An exposed β-strand edge poses a chemical problem: its backbone groups need hydrogen-bond partners in the right register, while the oily and charged side chains around it each need suitable neighbors. Here a 76-residue minibinder faces such edges on a putative glycosyl hydrolase from Bifidobacterium magnum, possibly a single domain of it.

Target sequence: MRFGVRIPAWSDGARTLLVDGSPNTTAPEDGIVYVTVDAHSDMTVTLELPMEAKLVRASNRVKETVGQVALMRGPIVYCAESCDNPGPLWLYTVNPGEAASAEHDEGLLGGVTVVRQPAWRQPEDPETQPLYVPATPRPREACEVTMVPYYTWANRDEGQMRVWLPCAPYEADTNR

Starting binder: GAAFFSERFYREAGDNSDPSSLLLRIEVDGPTIRLLVAYAEHGPDAIEALDSDDPERDEEVLSVLLQFFFVELDDD

The two are predicted to dock like this:
């Protein structure tokens, strides 16, 4: 029989494939690696894919999210909730120049991997400030946005939730 | 769509003994290979064709496995 292995696009070509414990490095054809095997009772196939936190953006043809990013780990979409992050969520700006960290929390929502994304936040304006003021540079505080898998949303306190967060300008690799 | 997964779900489909791992690990062995073979033979009716002891669990496992694997049977 022939075994087809789909290599997902979100892995960016990074993967480990073992067939009966032996590495297989065959290049995918249209995202698929084929393995021809003899039938045997103890066959194993193992696929390992990186699940590092990555920031993604939509195409710039999607005007609603221009200037914003979402966080993903593999196929898992993440969100920020106000119960995890002090202050209004719209005052956070993702720092794409620093790596996020991930930690598994066995006690949270039945066990989830939490991501802490480097960010800045601006302080909320005092209620006594006029609604409109001169546009001047504003202080901002370095912080982290705590993010959880989107599939856990609405299982906790009422509050704000955001999948898409404002992002500072992305710096591209200049070695092209 | 199928873009949402729980990490717990992948433990049932493979060996994820370290859930804090930054790797998704999916392993198929004899029992799970039989699900994939049944799907190649019977399509959507695979779980019914196997006369599974726990068809709801086997259907859930199969749906995850089909995201990454499929079987092509030889004519032998």
């Amino acid at each position: 029989m022939r075994f087809g292995v789909r290599i997902p696009a979100w892995s960016d070509g990074a993967r480990t494939l073992l067939v009966d414990g032996s590495p297989n490095t065959t290049a995918p054809e249209d995202g698929i690696v084929y393995v021809t095997v003899d039938a045997h009772s103890d066959m194993t196939v193992t696929l390992e894919l990186p699940m590092e936190a990555k920031l993604v953006r939509a195409s710039n043809r999607v005007k609603e999210t221009v200037g914003q990013v979402a966080l993903m780990r593999g196929p898992i979409v993440y969100c920020a909730e106000s119960c995890d992050n002090p202050g209004p969520l719209w005052l956070y700006t993702v720092n794409p120049g620093e790596a996020a960290s991930a930690e598994h929390d066995e006690g949270l929502l039945g066990g989830v991997t939490v991501v802490r994304q480097p960010a800045w936040r601006q302080p909320e304006d005092p209620e006594t400030q006029p609604l409109y003021v001169p546009a001047t540079p504003r202080p901002r505080e370095a912080c982290e946005v705590t993010m959880v898998p989107y599939y856990t949303w609405a299982n906790r306190d009422e509050g704000q939730m955001r999948v898409w967060l404002p992002c500072a300008p992305y710096e591209a690799d200049t070695n092209r | 769509g199928a873009a949402f997964f729980s990490e717990r779900f992948y433990r049932e489909a493979g060996d994820n003994s370290d859930p804090s791992s930054l790797l998704l690990r999916i392993e198929v062995d004899g029992p799970t290979i039989r699900l994939l073979v049944a799907y190649a033979e019977h399509g959507p009716d695979a779980i019914e064709a196997l006369d599974s002891d726990d068809p709801e669990r086997d259907e859930e496992v199969l749906s995850v496995l089909l995201q990454f694997f499929f079987v092509e049977l030889d004519d032998d």

However plausible they look, the structures and binding effects described here are computed, not measured. Each mutant is built from and compared with the reference, the best design so far. Substitutions are always in the binder, and the residues they contact belong to the target.

## Mutant 1

Q: What is the expected affinity change for serine 21 to threonine with phenylalanine 68 to tyrosine?

A: An increase, so this becomes the reference. Loop residue Thr21 rests against target Glu48, where serine had no lasting contact. Tyr68 keeps the backbone bond to Arg6 and the contacts with Pro8, Leu47 and Leu49, and adds Trp10. The binder also repositions, losing backbone bonds from Leu22 to target Met51 and Leu24 to target Leu49, so neither substitution can be credited alone.

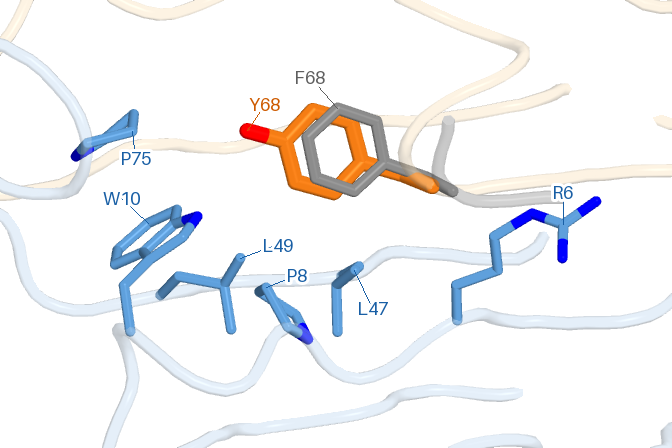
Phenylalanine 68 to tyrosine, old side chain gray and new orange, with target Arg6, Pro8, Trp10, Leu47 and Leu49 in blue. Here and below, any dashes link polar atoms that lie close in one sampled model; a bond that most other predictions lack is treated as absent in the text.

## Mutant 2

Q: Is a mutant with serine 20 to leucine, leucine 24 to isoleucine and phenylalanine 69 to glycine worth synthesizing for tighter binding?

A: No, it is predicted to bind far worse. In the reference, Ser20 and Leu24 make backbone bonds to target Met51 and Leu47, and Phe69 covers Phe3, Val5 and Leu47. The mutant cannot be placed reliably on the target. Glycine removes a large hydrophobic surface and loosens a strand, a plausible but unisolated cause.

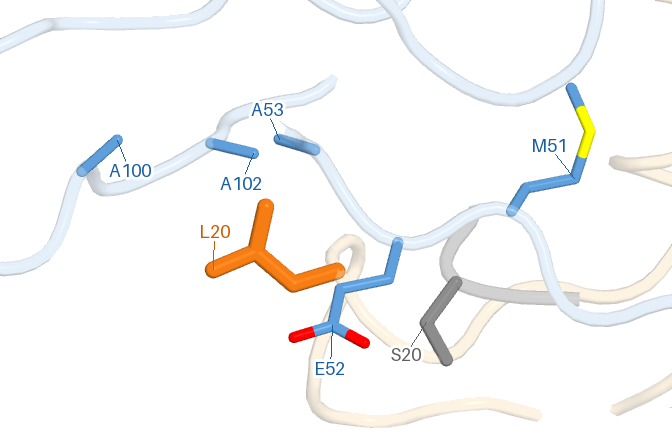
Serine 20 to leucine, near target Met51, Glu52 and Ala102.

## Mutant 3

Q: Say whether proline 19 to leucine, leucine 22 to glutamate and tyrosine 68 to phenylalanine together raise predicted binding.

A: They do, and this is the new reference. Leu19 trades proline's contacts with target Arg73 and Ala102 for a hydrophobic one with Met51. Position 22 gives up Trp10 and Leu49 and now bonds to the Met51 backbone. Phe68 loses only Trp10. As the binder resettles, its Ser20 and Thr21 backbones bond to target Arg73 and its Glu7 meets Ile76. The gain may come from this overall fit.

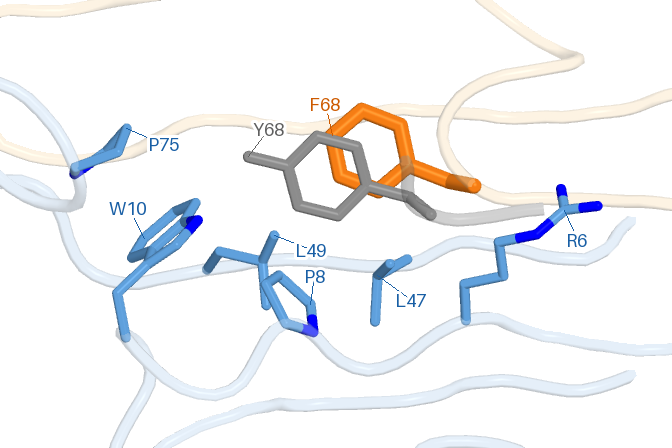
Tyrosine 68 to phenylalanine, with target Pro8, Trp10, Leu47 and Leu49.

## Mutant 4

Q: How is affinity expected to change with leucine 23 to tyrosine, glutamate 27 to arginine and aspartate 51 to glycine?

A: Hardly at all, so the reference stands. On the binder's pairing strand, Tyr23 lies against target Glu48 as leucine did. Arg27 loses glutamate's hydrogen bond to Thr46 and only grazes Val45 and Thr46, suggesting that this bond is dispensable. Binder loop position 51 stays clear of the target.

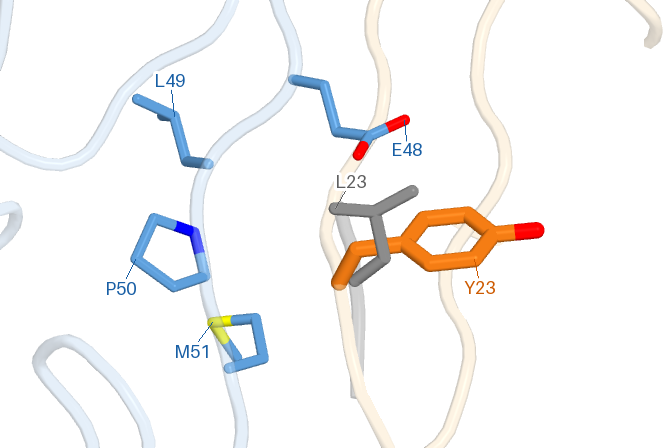
Leucine 23 to tyrosine, beside target Glu48 and Pro50.

## Mutant 5

Q: For tighter binding, should I make glutamate 27 to aspartate, glutamine 67 to leucine and phenylalanine 68 to arginine?

A: No, the prediction is far weaker binding. Asp27 still bonds to target Thr46, and Leu67 loses only a faint contact with Arg6. Arg68, however, loses both the backbone bond to Arg6 and the fit against Pro8, Leu47 and Leu49. A charged group suits that oily patch poorly, making it the likeliest cause.

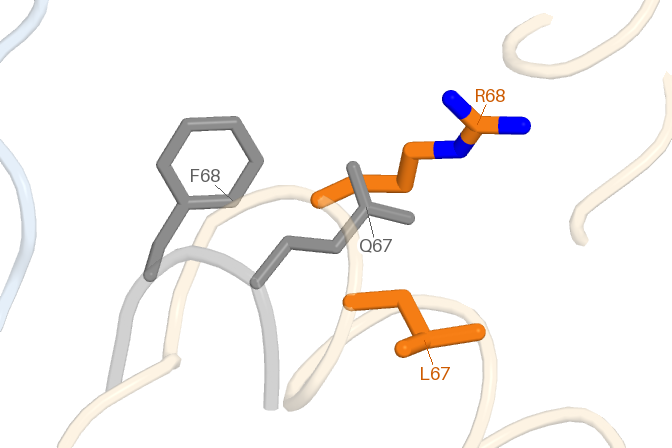
Phenylalanine 68 to arginine and glutamine 67 to leucine, with the old binder overlaid on the new pose and no target residue near enough to draw.

## Mutant 6

Q: Do glutamate 7 to tyrosine, leucine 36 to methionine and phenylalanine 68 to tryptophan raise predicted binding?

A: They don't; they lower it. Glu7, in the first helix, forms a salt bridge with target Arg73, hydrogen-bonds to Thr113 and contacts Ile76 and Val112. Tyr7 exchanges all this for contact with Tyr151. Met36 retains target Phe3, and Trp68 keeps phenylalanine's partners, so the missing carboxylate is the most visible explanation.

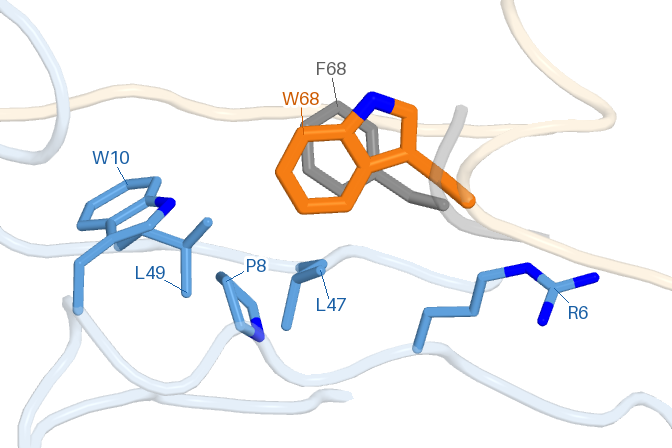
Phenylalanine 68 to tryptophan, with target Arg6, Pro8, Leu47 and Leu49.

## Mutant 7

Q: What affinity change is expected from leucine 23 to tyrosine with glutamate 27 to arginine?

A: None to speak of. Tyr23 again keeps the contact with target Glu48, while Arg27 gives up the Thr46 hydrogen bond and brushes Thr44 through Thr46. The match with mutant 4 implies that its glycine substitution mattered little.

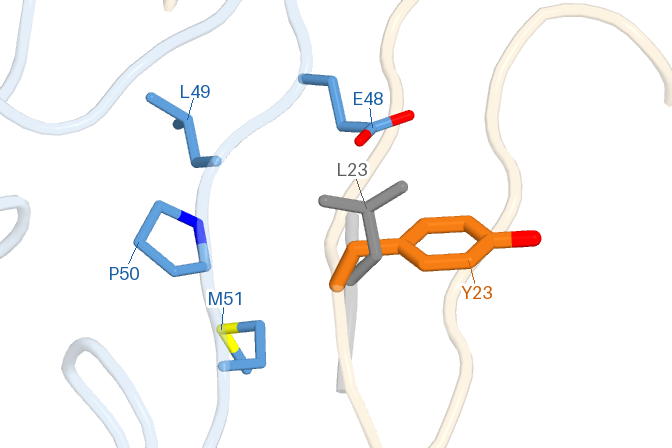
Leucine 23 to tyrosine, with target Glu48 and Leu49.

## Mutant 8

Q: Is glycine 1 to serine with leucine 23 to tyrosine worth making to gain affinity?

A: Probably not; predicted binding is unchanged. The binder's first residue has no persistent contact in either form, and Tyr23 simply takes leucine's place against target Glu48. Binder Ile33 slips off target Met1 and Phe3 without evident cost.

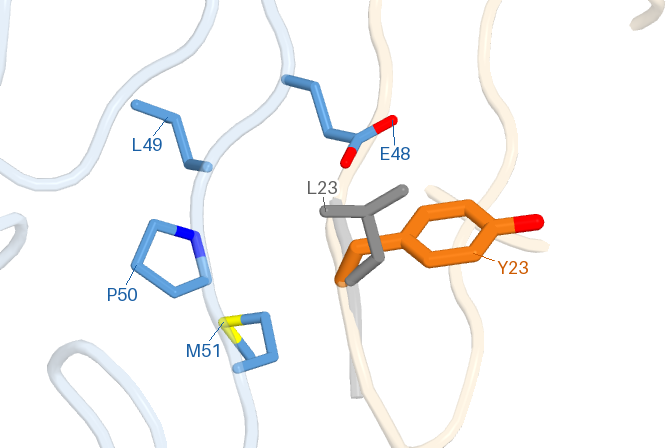
Leucine 23 to tyrosine, alongside target Glu48 through Met51.

## Mutant 9

Q: Say whether glutamate 7 to alanine with isoleucine 33 to valine raises modelled binding.

A: It doesn't; it lowers it. Alanine is too short and nonpolar to replace the salt bridge to target Arg73 or the hydrogen bonds to Thr113, and it leaves the interface. Val33 keeps isoleucine's partners, Met1, Phe3 and Met43. As in mutant 6, the evidence points toward Glu7, although binder Val37 and Phe69 also lose contacts.

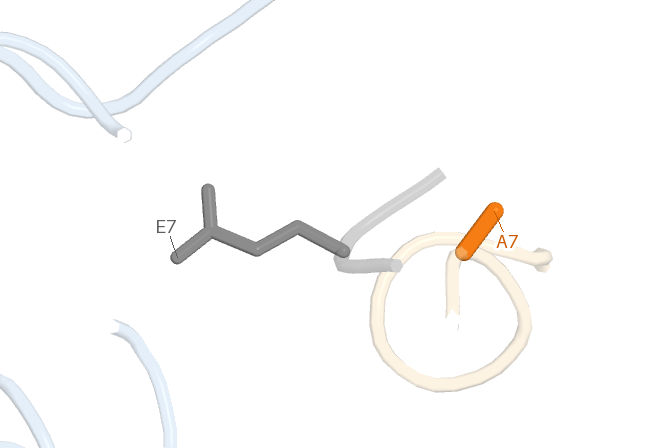
Glutamate 7 to alanine, with the old binder superposed on the new pose and no target residue close enough to show.

## Mutant 10

Q: What is the expected affinity change for leucine 24 to proline with isoleucine 26 to leucine?

A: A large decrease. Both strand positions retain backbone bonding, to target Leu49 and Leu47 respectively, but Pro24 loses side-chain contact with Leu49. Proline has no amide hydrogen and fits strands poorly. That may explain why the binder moves and its Glu7 loses the salt bridge to target Arg73.

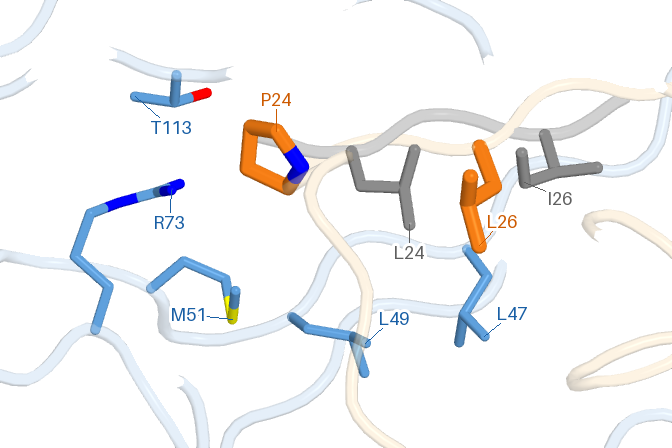
Leucine 24 to proline and isoleucine 26 to leucine, with target Leu47, Leu49 and Met51.

## Mutant 11

Q: Is isoleucine 26 to lysine, with glutamate 27 to arginine and phenylalanine 70 to tyrosine, worth synthesizing for tighter binding?

A: No, it is predicted to bind worse. Lys26 keeps the backbone bond to target Leu47, and Arg27 drops the Thr46 hydrogen bond, a loss tolerated before. Tyr70 still engages Gly4, Arg6 and Ile32, but hydrogen-bonds to Tyr34 instead of lying against it. Added polarity at 26 or 70 may be the cost; the contacts do not settle which.

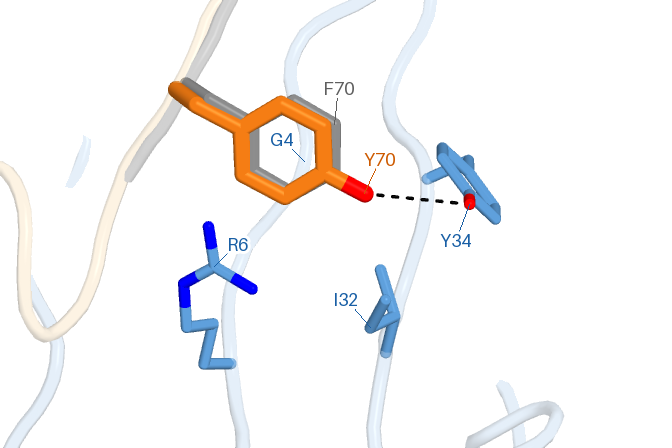
Phenylalanine 70 to tyrosine, with target Gly4, Arg6, Ile32 and Tyr34.

## Mutant 12

Q: Do glutamate 7 to alanine, glutamate 22 to glutamine and leucine 24 to glutamate raise computed binding?

A: They don't; they lower it sharply. Ala7 again forfeits the network around target Arg73, and Gln22 loses the backbone bond to Met51. In the displaced binder, Glu24 keeps its backbone bond to Leu49 and forms its own salt bridge with Arg73, but loses hydrophobic contact with Leu49. The new ion pair apparently cannot repay these losses.

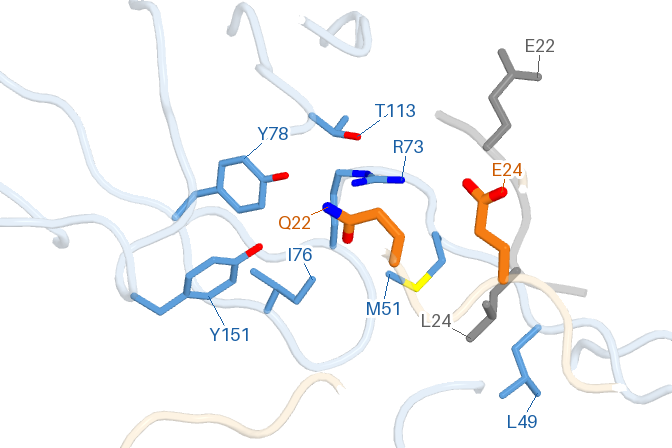
Leucine 24 to glutamate and glutamate 22 to glutamine, with target Leu49, Met51 and Arg73.

## Mutant 13

Q: What should happen to affinity with threonine 21 to serine, glutamate 22 to leucine and glycine 30 to arginine?

A: A predicted decrease. Ser21 keeps its backbone bond to target Arg73 but, lacking threonine's methyl group, loses Ala102, Glu103 and Thr113. Leu22 preserves the Met51 bond. Arg30, in the second helix, swaps glycine's backbone bond to Met43 for a salt bridge with Asp42. Close fit may matter more here than an added charge pair.

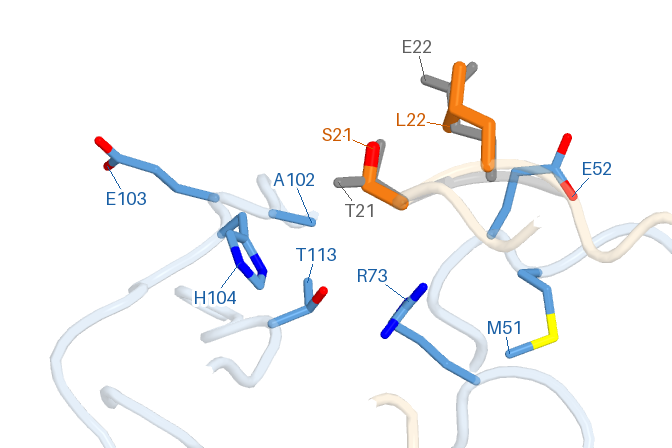
Threonine 21 to serine and glutamate 22 to leucine, with target Met51, Arg73, Ala102, Glu103 and Thr113.

## Mutant 14

Q: Would leucine 19 to valine, leucine 23 to arginine and aspartate 76 to asparagine be worth making for tighter binding?

A: Probably not; binding looks unchanged in the model. The shorter Val19 scarcely reaches target Met51, while Arg23 turns the Glu48 contact into a salt bridge. The binder's terminal residue stays uninvolved. The effects may cancel, or each may be small.

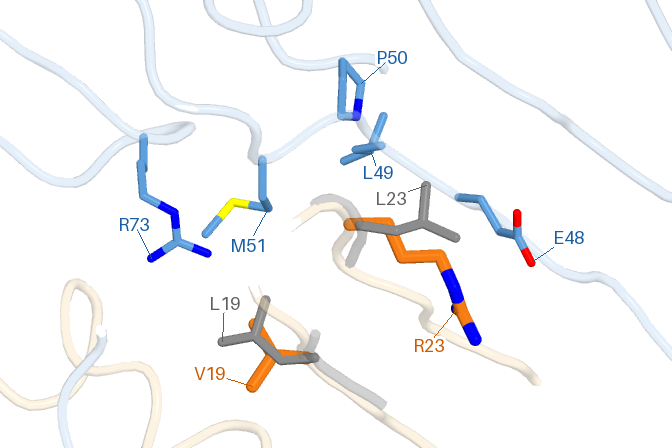
Leucine 23 to arginine and leucine 19 to valine, with target Glu48 and Met51.

## Mutant 15

Q: Say whether phenylalanine 5 to valine, valine 28 to tyrosine and glutamate 72 to tryptophan raise predicted binding.

A: They don't; it falls steeply. Val5 loses target Met51 and Pro75 and only skims Ile76. Tyr28 keeps its backbone bond to Val45, but its side chain lies against Val5 and Val45 instead of Phe3. Trp72 loses the salt bridge and backbone bond to Arg2, pairing with Gly4 instead. Bulk at 28 may disturb the strand register, though this is not isolated.

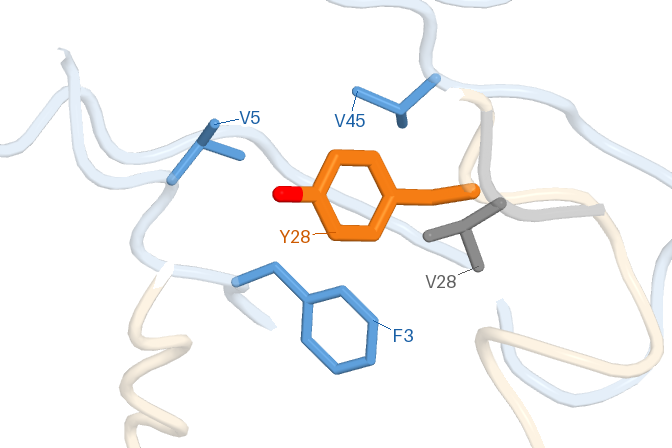
Valine 28 to tyrosine, with target Phe3, Val5 and Val45.

## Mutant 16

Q: What is the expected affinity change for leucine 24 to phenylalanine, isoleucine 26 to alanine and valine 71 to alanine?

A: None to speak of. Phe24 preserves leucine's contacts with target Leu49 and Met51, and Ala26 keeps the backbone bond to Leu47. Ala71 loses Met1 but holds Phe3. With pairing and nonpolar character intact, these strand positions seem to allow changes in size.

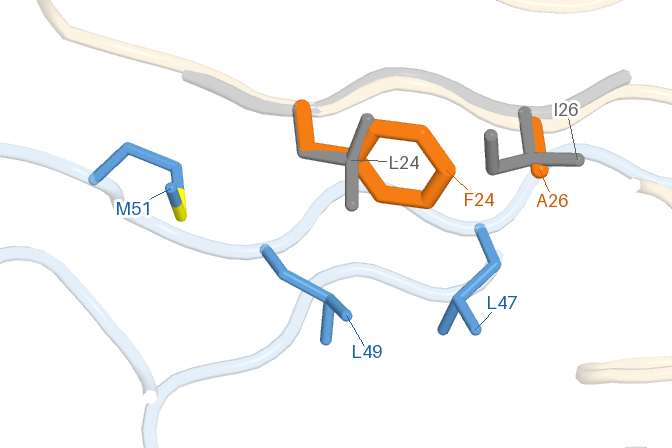
Leucine 24 to phenylalanine and isoleucine 26 to alanine, with target Leu47, Leu49 and Met51.

## Mutant 17

Q: If I want tighter binding, is glutamate 12 to serine, with leucine 23 to tyrosine and glutamate 27 to arginine, worth synthesizing?

A: Yes, it is predicted to bind better and becomes the reference. Tyr23 keeps target Glu48 and Arg27 loses the Thr46 hydrogen bond, as in the neutral mutant 7. The only difference from that mutant is Ser12, in the first helix. Neither glutamate nor serine there holds a target contact, so the contacts leave the gain unexplained.

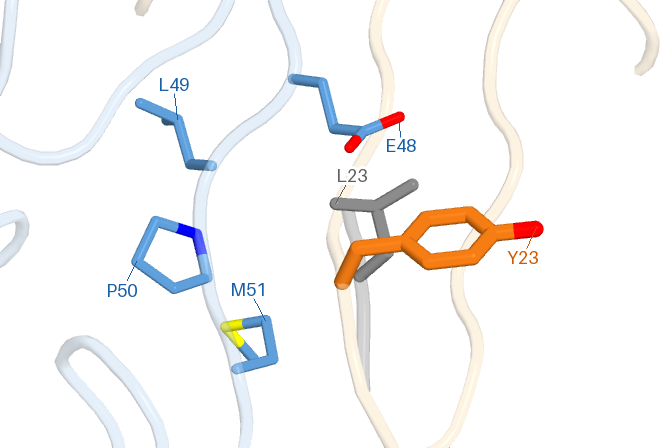
Leucine 23 to tyrosine, next to target Glu48 and Pro50.

## Mutant 18

Q: Do phenylalanine 5 to leucine, arginine 27 to tyrosine and glutamate 72 to tryptophan raise predicted binding?

A: They don't; binding is flat. Position 5, only marginally involved in this reference, still just brushes target Ile76. Tyr27 gains firmer contact with Thr46. Trp72 loses the Arg2 salt bridge but keeps the backbone bond and spreads across Arg2, Phe3, Gly4 and Tyr34. Tryptophan alone therefore seems unlikely to explain mutant 15.

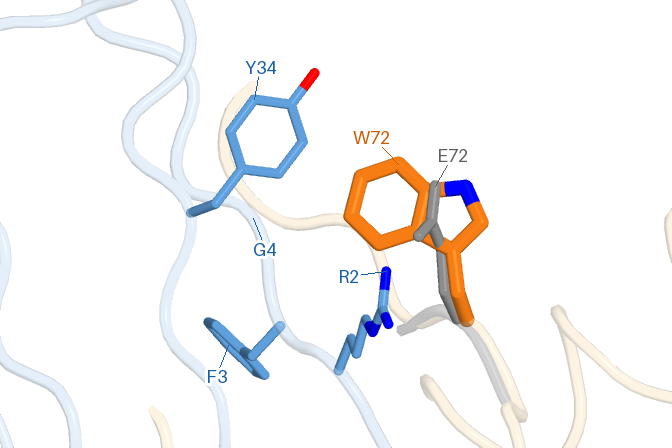
Glutamate 72 to tryptophan, with target Arg2, Phe3, Gly4 and Tyr34.

## The best design

Mutant 17 is the overall best, with a confidently modelled interface and predicted binding far better than the start. It carries Ser12, Leu19, Thr21, Glu22, Tyr23 and Arg27, with the original Phe68 restored.

Final binder: GAAFFSERFYRSAGDNSDLSTEYLRIRVDGPTIRLLVAYAEHGPDAIEALDSDDPERDEEVLSVLLQFFFVELDDD

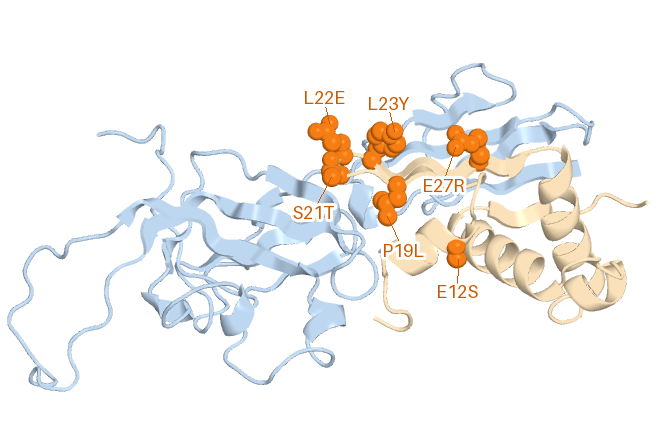
The whole final complex, target pale blue and binder pale orange, with side chains that differ from the start as orange spheres.

## What this target wants

The predictions favor backbone pairing along two target edges: binder positions 22, 24, 26 and 28 with target Met51, Leu49, Leu47 and Val45, and binder positions 68, 70 and 72 with target Arg6, Gly4 and Arg2. They favor phenylalanines at 68 through 70 to cover the neighboring hydrophobic surface, leucine or phenylalanine at 24, and compact nonpolar residues at 26 and 28. The preferred polar anchor is Glu7, facing target Arg73 and Thr113, with binder Thr21 nearby. Binder positions 23 and 27 accept varied side chains.

Most substitutions come in groups, so the warnings are inferences. The predictions disfavor removing the carboxylate at 7, glycine at 69, proline at 24, charge at 24, 26 or 68, and bulk at 28. None of the mutants that place a new salt bridge at 23, 24 or 30 is predicted to bind more tightly.